Substitutions in a minibinder against a Bacilli PRD domain protein

Our target is a PRD domain-containing protein from Bacilli, possibly just one domain of it. The site is a mostly helical surface where glutamates lie among hydrophobic side chains.

Target sequence: MNEKVYIEAKECTMEIYEEFRNEQNFTVKQSVAATFEESIFPMKKDKVEYTSVFLNLALICLKHGFMPNYILNRIEKIKKQPLKNLSSAEISQYNEDLTEIDNLLSQGDFEIDKDDIYLLRVNMLLGE

Starting binder, a 92-residue minibinder: MREANERFIANVDMSEEDREFFKQVYARVEGFARGVENGPDPGARAEFLGRLKYALKLFIKELEKLKPEVGDTKYVEELQAALRAELARLNQ

This is the structural model for those sequences.
Amino acid sequence: MNEKVYIEAKECTMEIYEEFRNEQNFTVKQSVAATFEESIFPMKKDKVEYTSVFLNLALICLKHGFMPNYILNRIEKIKKQPLKNLSSAEISQYNEDLTEIDNLLSQGDFEIDKDDIYLLRVNMLLGE
Amino acid sequence: MREANERFIANVDMSEEDREFFKQVYARVEGFARGVENGPDPGARAEFLGRLKYALKLFIKELEKLKPEVGDTKYVEELQAALRAELARLNQ
């Protein structure tokens, strides 16, 4: 059993995001959307991996002053169903990420992003 | 790339889950390639090009992970070579 699934998924998410940003010269919004699509595409991820992807993407968005609706809606679901049975290392990082997200949301220094193009891509990939 | 992918799918002894995964990866590569060719404006085509390059890199990487799990790597290596050639062409 891998005791670092949350942390490894977080690292992988950042690697994918940075590749789109730096190698493909995508905007932040484009990189977030592409990273999400690549992170969920190959196979259904378990709940721990999925949570790590969404929290990491939410942090990226908030630090750049925006929050897509599709990510915000997923953050709300994650907060209602907190992860259980994480390793000690994972619990610390998970709680730090949630706390930072809550702080940034409370500060309100971001705009809700209603870009239908990215929402449409998410729905196509998820079958929604 | 198509012929190399068809030989890979037909000849490599992998699980059905892996076989389906690699079929889906190839299908995404083809879809992004169509977007590069047929995208409605230069911005859309550039975005599809970035997605295509990433998808090719991912495919090569996932094939590398498969190598220790199969006995004969010939078809895997042939596909990787075709994918690397396509990526090099796109980067010129």

The binder's second helix meets the target's Glu38, Phe41 and Pro42, while its third lies across the target's Glu19, Phe20, Phe26 and Glu37. Every structure and outcome here is computed, not measured. Each mutant is built from the best design so far, the incumbent, and compared with it. Substitutions are always in the binder.

Take Glu17 to Phe with Arg28 to Leu, both in the second helix. Glu17 has no steady partner, while Arg28 forms a salt bridge with the target's Glu38 and rests on its Phe41. Is it correct to say that this mutant outperforms the incumbent? No, it is predicted to underperform badly, and no reliable pose emerges. Leucine cannot keep the salt bridge, a plausible cost, though Phe17 may share the blame.

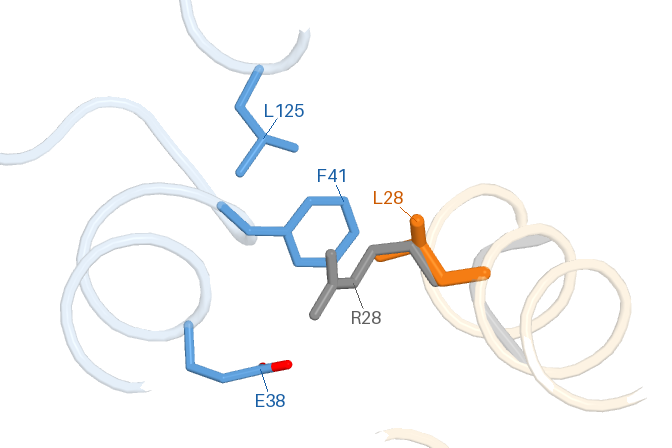
Arg28 to Leu, overlaid on the earlier pose near target Glu38 and Phe41, with the old side chain gray, the new one orange and target residues blue. Each close-up shows one of several predicted models, with close polar atoms joined by dashes; the discussion ignores those that don't recur across predictions.

Now try Arg28 to Tyr with Lys57 to Leu. The old residues pair with the target's Glu38 and Glu19, respectively. Does this favour or disfavour binding? It strongly disfavours predicted binding, leaving the binder's placement uncertain. Removing two positive charges probably suits this acidic surface poorly.

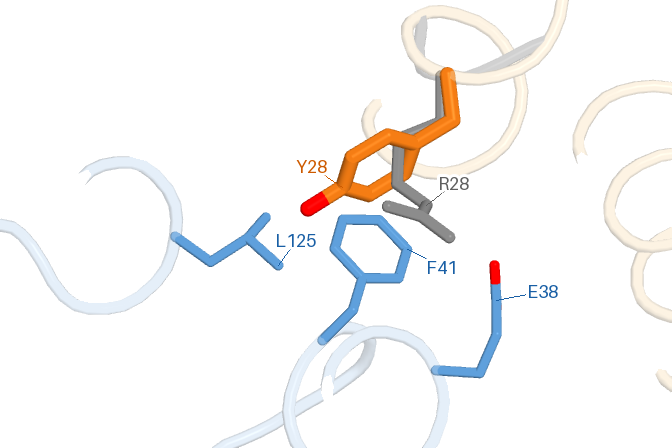
Arg28 to Tyr, overlaid on the earlier pose beside target Glu38 and Phe41.

Next come Glu17 to Leu, Arg51 to Lys and Tyr54 to Trp. Glu17 is free of steady contacts. In the third helix, Arg51 lies against the target's Phe20, Phe26 and Ala34 and bridges its Glu37 and Glu38, while Tyr54 covers target Ile16, Glu19, Phe20 and Glu38. Is binding better afterwards? It is predicted to be far worse, with no dependable pose. Lysine keeps the charge but lacks arginine's flat, many-donor tip, and tryptophan adds bulk; either could matter.

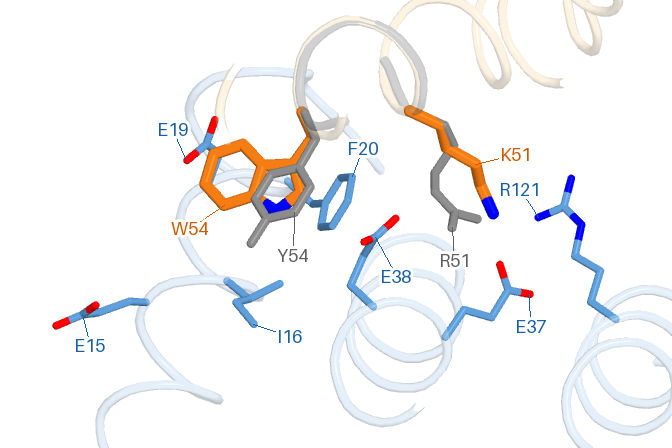
Arg51 to Lys and Tyr54 to Trp, overlaid on the earlier pose near target Glu19, Phe20, Glu37 and Glu38.

Consider Arg28 to Tyr with Arg51 to Phe. Both arginines pair with the target's Glu38, and Arg51 with its Glu37 too. Would we be correct to expect this mutant to beat the incumbent? No, its computed binding falls far short, and the complex is unresolved. Rings can pack against the target's phenylalanines, but presumably cannot make up for the lost charges.

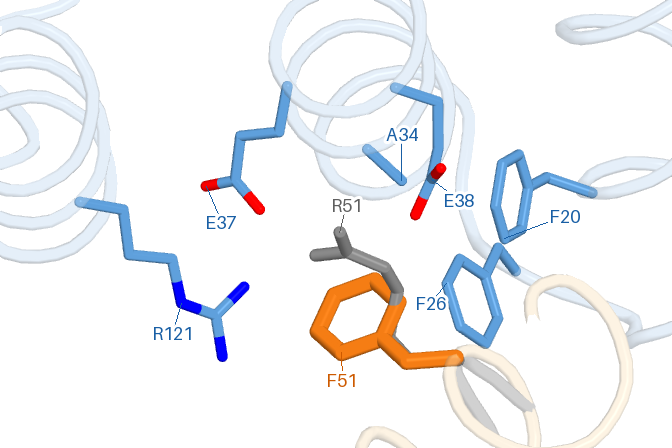
Arg51 to Phe, overlaid on the earlier pose among target Phe20, Phe26, Glu37 and Glu38.

Suppose we make Glu47 to Leu and Arg51 to Trp. Glu47 touches the target's Phe26 and Gln30 and pairs with its Arg121, a like charge that also lies near the binder's glutamate-bridging Arg51. Is binding favoured or disfavoured? It is disfavoured in the prediction. Leu47 still touches Phe26 and Gln30, and Trp51 keeps the arginine's packing and hydrogen-bonds to target Glu38. The salt bridges at both positions are gone, however, which likely explains the decline.

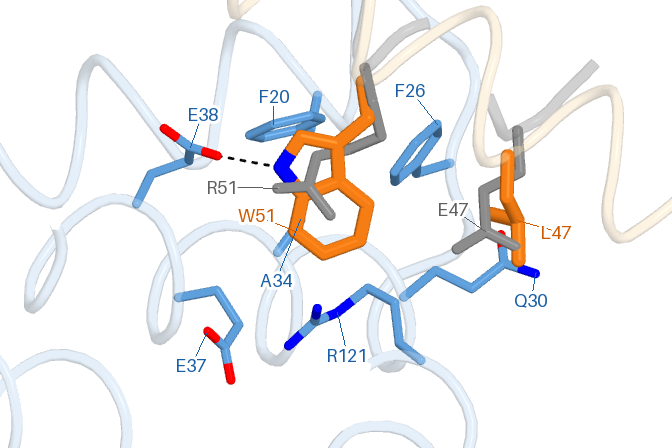
Arg51 to Trp and Glu47 to Leu, with target Phe26, Gln30, Glu37, Glu38 and Arg121.

What about Gln24 to Lys, Arg45 to Val and Leu58 to Phe? Gln24 leans on the target's Phe41, Arg45 has no steady partner, and Leu58 only grazes target Glu38. Is binding better, or not? Not: it is predicted to be much worse, with no trustworthy pose. These sparse contacts do not explain the result.

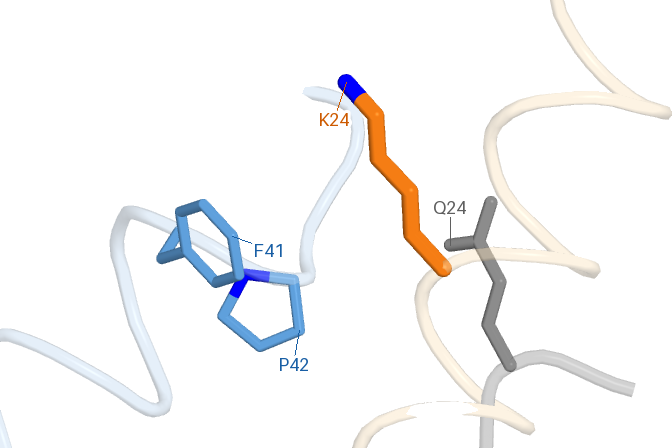
Gln24 to Lys, beside target Phe41 and Pro42.

Here are Glu17 to Tyr, Phe21 to Thr and Arg51 to Leu. Glu17 has no regular contact, Phe21 sits on the target's Pro42, and Arg51 holds target Glu37 and Glu38. Does the mutant outperform the incumbent? No, it underperforms heavily in the prediction and finds no convincing placement. Losing Arg51's bridges is again a suspect, and threonine offers the proline less hydrophobic surface.

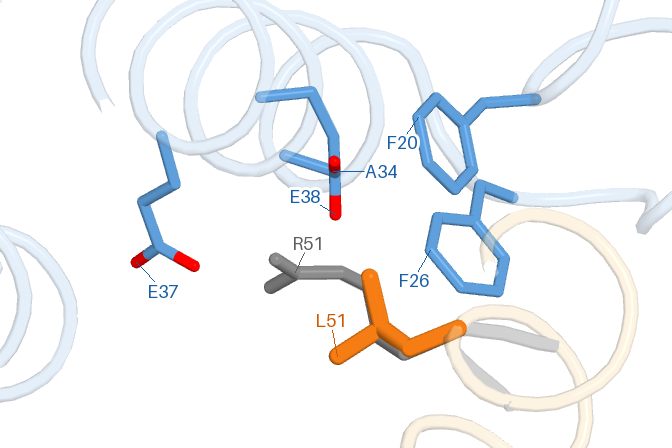
Arg51 to Leu, overlaid on the earlier pose near target Phe20, Phe26, Glu37 and Glu38.

Turn to Arg28 to Trp with Glu47 to Met. The old residues form salt bridges with the target's Glu38 and Arg121, respectively. Which way does this push binding? Strongly against it, by prediction, with the pose left in doubt. Neither replacement can form an ion pair, though we cannot separate their effects.

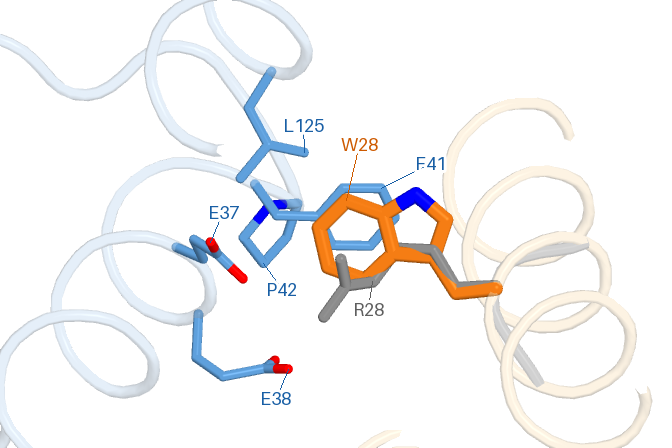
Arg28 to Trp, overlaid on the earlier pose near target Glu37, Glu38 and Phe41.

Now take Phe21 to Trp, at the target's Pro42, and Tyr54 to Trp, over its Ile16, Glu19, Phe20 and Glu38. Is binding better after these substitutions? Predicted binding is far worse. Trp21 reaches target Lys44 as well as Pro42, and Trp54 keeps the tyrosine's partners, but the binder shifts. The larger rings may not fit the original arrangement.

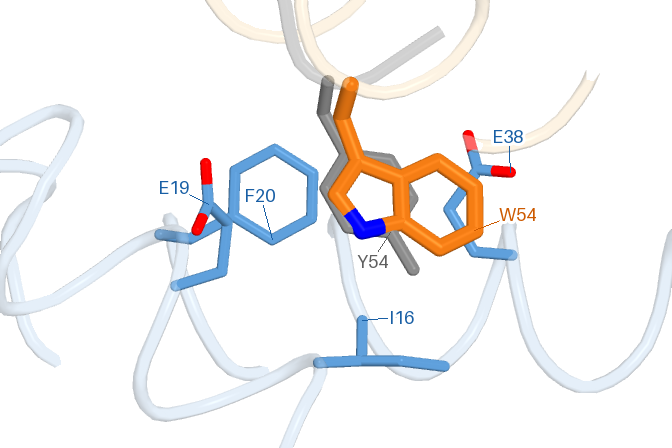
Tyr54 to Trp, with target Ile16, Glu19, Phe20 and Glu38.

Try Phe21 to Leu, Tyr54 to Val and Leu58 to Phe. Phe21 meets the target's Pro42, Tyr54 spans the patch around its Ile16 and Phe20, and Leu58 just brushes its Glu38. Is it correct that this mutant outperforms the incumbent? Correct: it is predicted to bind better, and becomes the incumbent with all three substitutions.

Leu21 keeps the proline contact. Val54 nestles against target Glu19, Phe20 and Gln24, while Phe58, one helical turn along, covers target Glu15, Ile16 and Glu19. The binder's Lys57 gains packing against Glu19, and its Lys61 a salt bridge to Glu15. Perhaps shrinking position 54 makes room for a ring at 58, which would fit Phe58's earlier poor showing beside Tyr54, but no substitution is isolated.

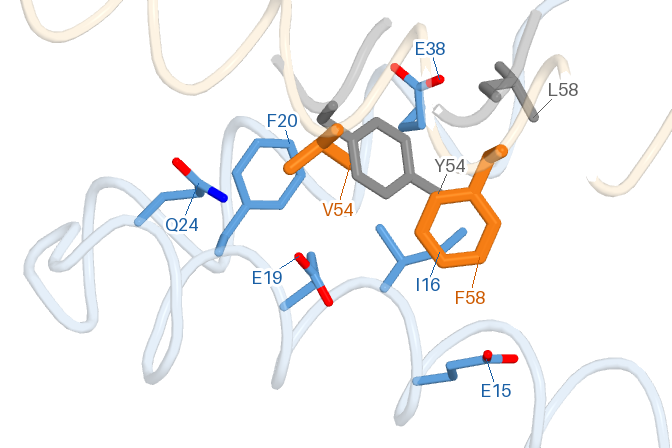
Tyr54 to Val and Leu58 to Phe, with target Glu15, Ile16, Glu19, Phe20 and Gln24.

From this incumbent, make Lys53 to Asn and Val54 to Ala. Both old residues touch the target's Gln24, and Val54 also its Glu19 and Phe20. Does the pair favour binding or disfavour it? It sharply disfavours computed binding, and no firm pose remains. Both side chains shorten, so they may leave the patch underfilled.

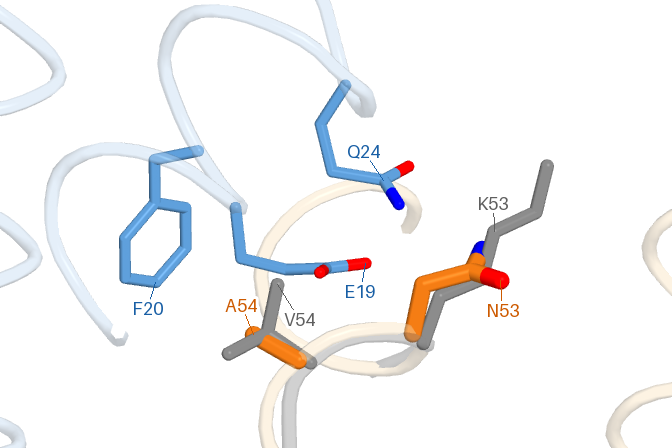
Val54 to Ala and Lys53 to Asn, overlaid on the earlier pose near target Glu19, Phe20 and Gln24.

Consider Glu17 to Gly with Arg28 to Glu. In this incumbent Glu17 rests on the target's Lys44, and Arg28 touches its Phe41 and bridges both Glu37 and Glu38. Is binding better? It is expected to be far worse, and the docking is uncertain. The reversed charge probably repels those glutamates, and glycine may loosen the helix.

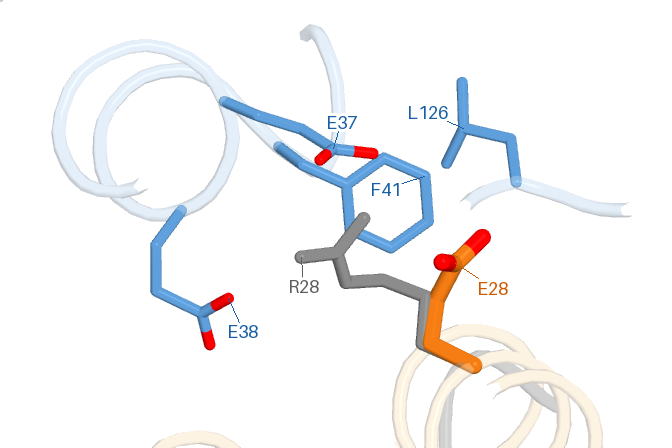
Arg28 to Glu, overlaid on the earlier pose beside target Glu37, Glu38 and Phe41.

Next are Phe22 to Tyr and Glu47 to Trp. Phe22 has no steady target contact, and Glu47 now packs only against the target's Phe26. Can we say this mutant outperforms the incumbent? We can: predicted binding improves, and both substitutions are carried forward. Trp47 spreads over target Phe26, Gln30 and Ala34, and the binder's Arg51 gains packing on target Glu37. The broad indole ring is the likelier contributor, since Tyr22 still has no steady partner, although an indirect effect remains possible.

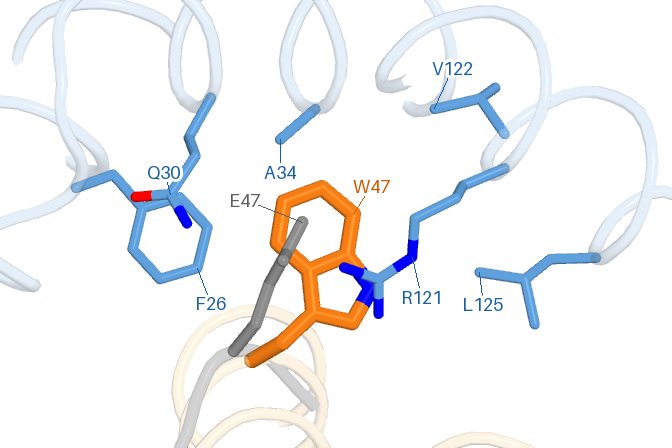
Glu47 to Trp, with target Phe26, Gln30 and Ala34.

Now take Trp47 to Met and Val54 to Ala. Trp47 covers the target's Phe26, Gln30 and Ala34, and Val54 its Glu19, Phe20 and Gln24. Is this favourable or unfavourable for binding? Very unfavourable, by prediction, with no secure pose. Both substitutions give up hydrophobic surface, probably loosening two neighbouring patches at once.

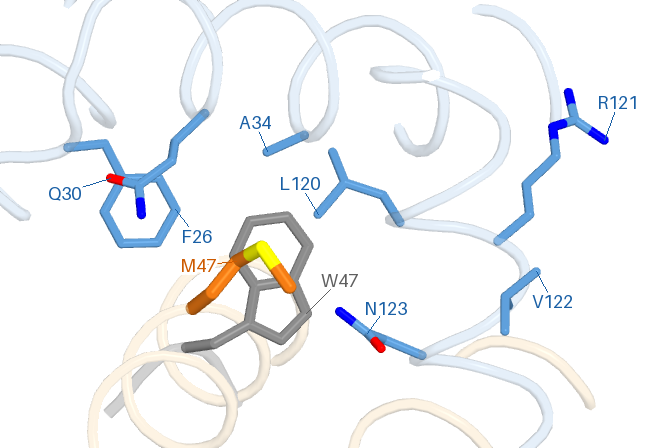
Trp47 to Met, with target Phe26, Gln30 and Ala34.

Suppose we combine Glu17 to Leu, Val54 to Asn and Lys61 to Gln. Glu17 now scarcely reaches the target's Lys44, Val54 sits by its Phe20, and Lys61 pairs with its Glu15. Is binding better, or not? Predicted binding is much worse, and the placement unreliable. Asparagine puts a polar group against an aromatic ring and glutamine forfeits the salt bridge, so either may contribute.

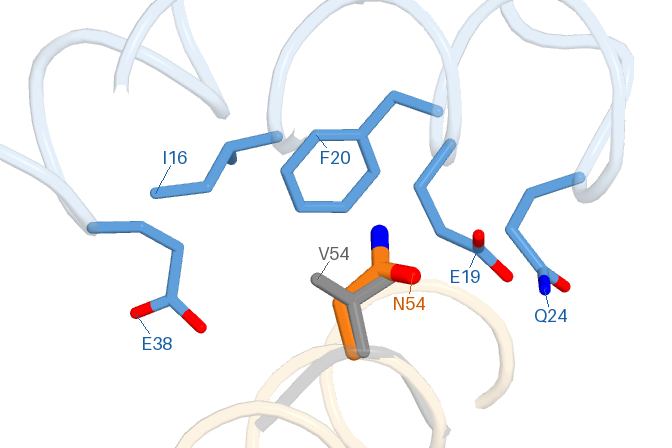
Val54 to Asn, overlaid on the earlier pose near target Glu19, Phe20 and Gln24.

Take Arg28 to Tyr with Arg51 to Tyr. Arg28 holds the target's Glu38 and Phe41, while Arg51 bridges its Glu37 and Glu38 and touches Phe20 and Ala34. Is it correct to rank this mutant above the incumbent? No, it is predicted to underperform by a wide margin.

Tyr28 packs against target Phe41 and Leu126. Tyr51 keeps the arginine's neighbours, adds target Phe26, Leu120 and Val122, and hydrogen-bonds to Glu37. The binder's Val54 picks up target Glu38, while its Trp47 loses target Ala34. Broader packing apparently cannot replace the arginines' salt bridges.

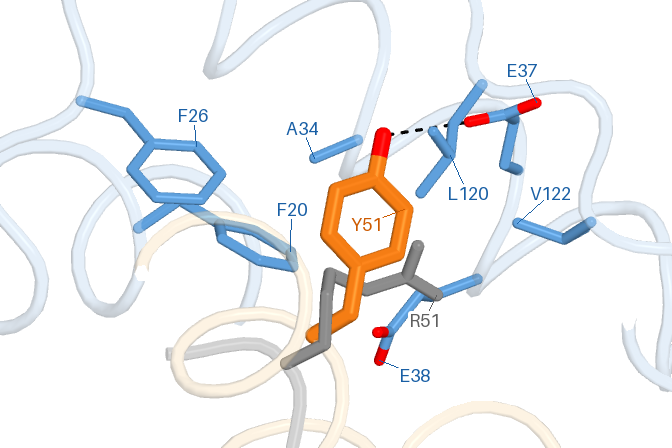
Arg51 to Tyr, with target Phe20, Phe26, Glu37, Glu38, Leu120 and Val122.

Consider Trp47 to Glu, Gly50 to Arg and Ala55 to Val. Trp47 lies across the target's Phe26, Gln30 and Ala34, Gly50 skims its Phe20, Gln24 and Phe26, and Ala55 skims its Glu38. Do these favour or disfavour binding? They greatly disfavour predicted binding, and no credible pose appears. The indole's packing is surrendered, and the larger residues at 50 and 55 may crowd the close approach of the helix.

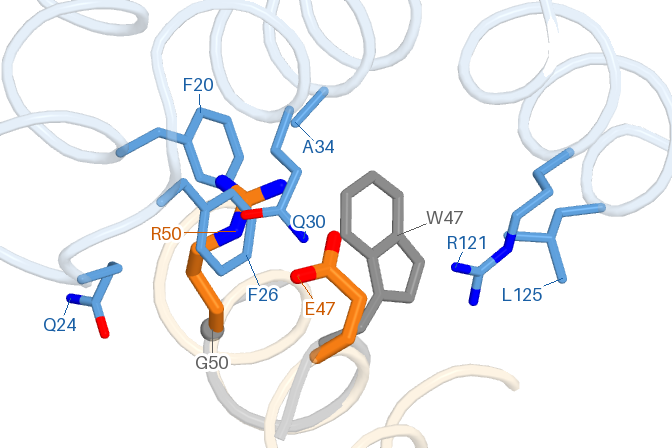
Trp47 to Glu and Gly50 to Arg, overlaid on the earlier pose near target Phe20, Gln24, Phe26 and Gln30.

The best design therefore carries Phe21 to Leu, Phe22 to Tyr, Glu47 to Trp, Tyr54 to Val and Leu58 to Phe. It is predicted to bind far better than the start, with a confidently modelled interface.

Final sequence: MREANERFIANVDMSEEDRELYKQVYARVEGFARGVENGPDPGARAWFLGRLKVALKFFIKELEKLKPEVGDTKYVEELQAALRAELARLNQ

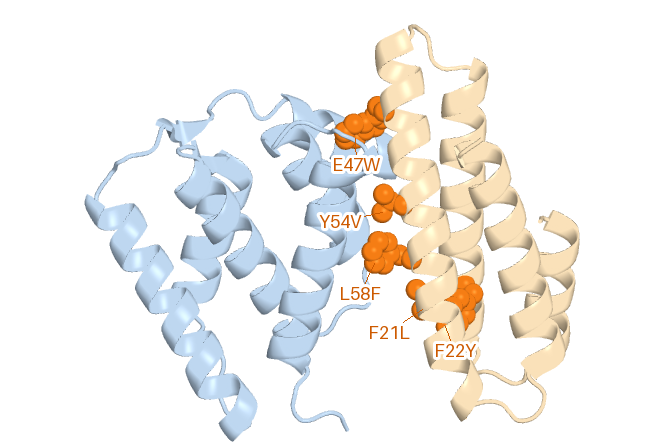
The final complex, target pale blue and binder pale orange, with side chains that differ from the start as orange spheres.

So what does this target want? The predictions favour positive charges facing its glutamates: binder Arg28 and Arg51 at Glu38, Arg51 also at Glu37, Lys57 at Glu19 and Lys61 at Glu15. Between these they favour hydrophobic side chains of fitting size: a broad Trp47 over the target's Phe26 and Ala34, a compact Val54 at its Phe20, and Phe58 at its Ile16. Binder Leu21, Phe48 and Lys53 add packing against target Pro42, Leu125 and Gln24, respectively.

The predictions argue against replacing either arginine, even with a ring that touches more, and against tryptophan, alanine or asparagine at 54. Added bulk at 50 and 55 is also suspect. Because every mutant carries several substitutions, these preferences are inferred from combinations.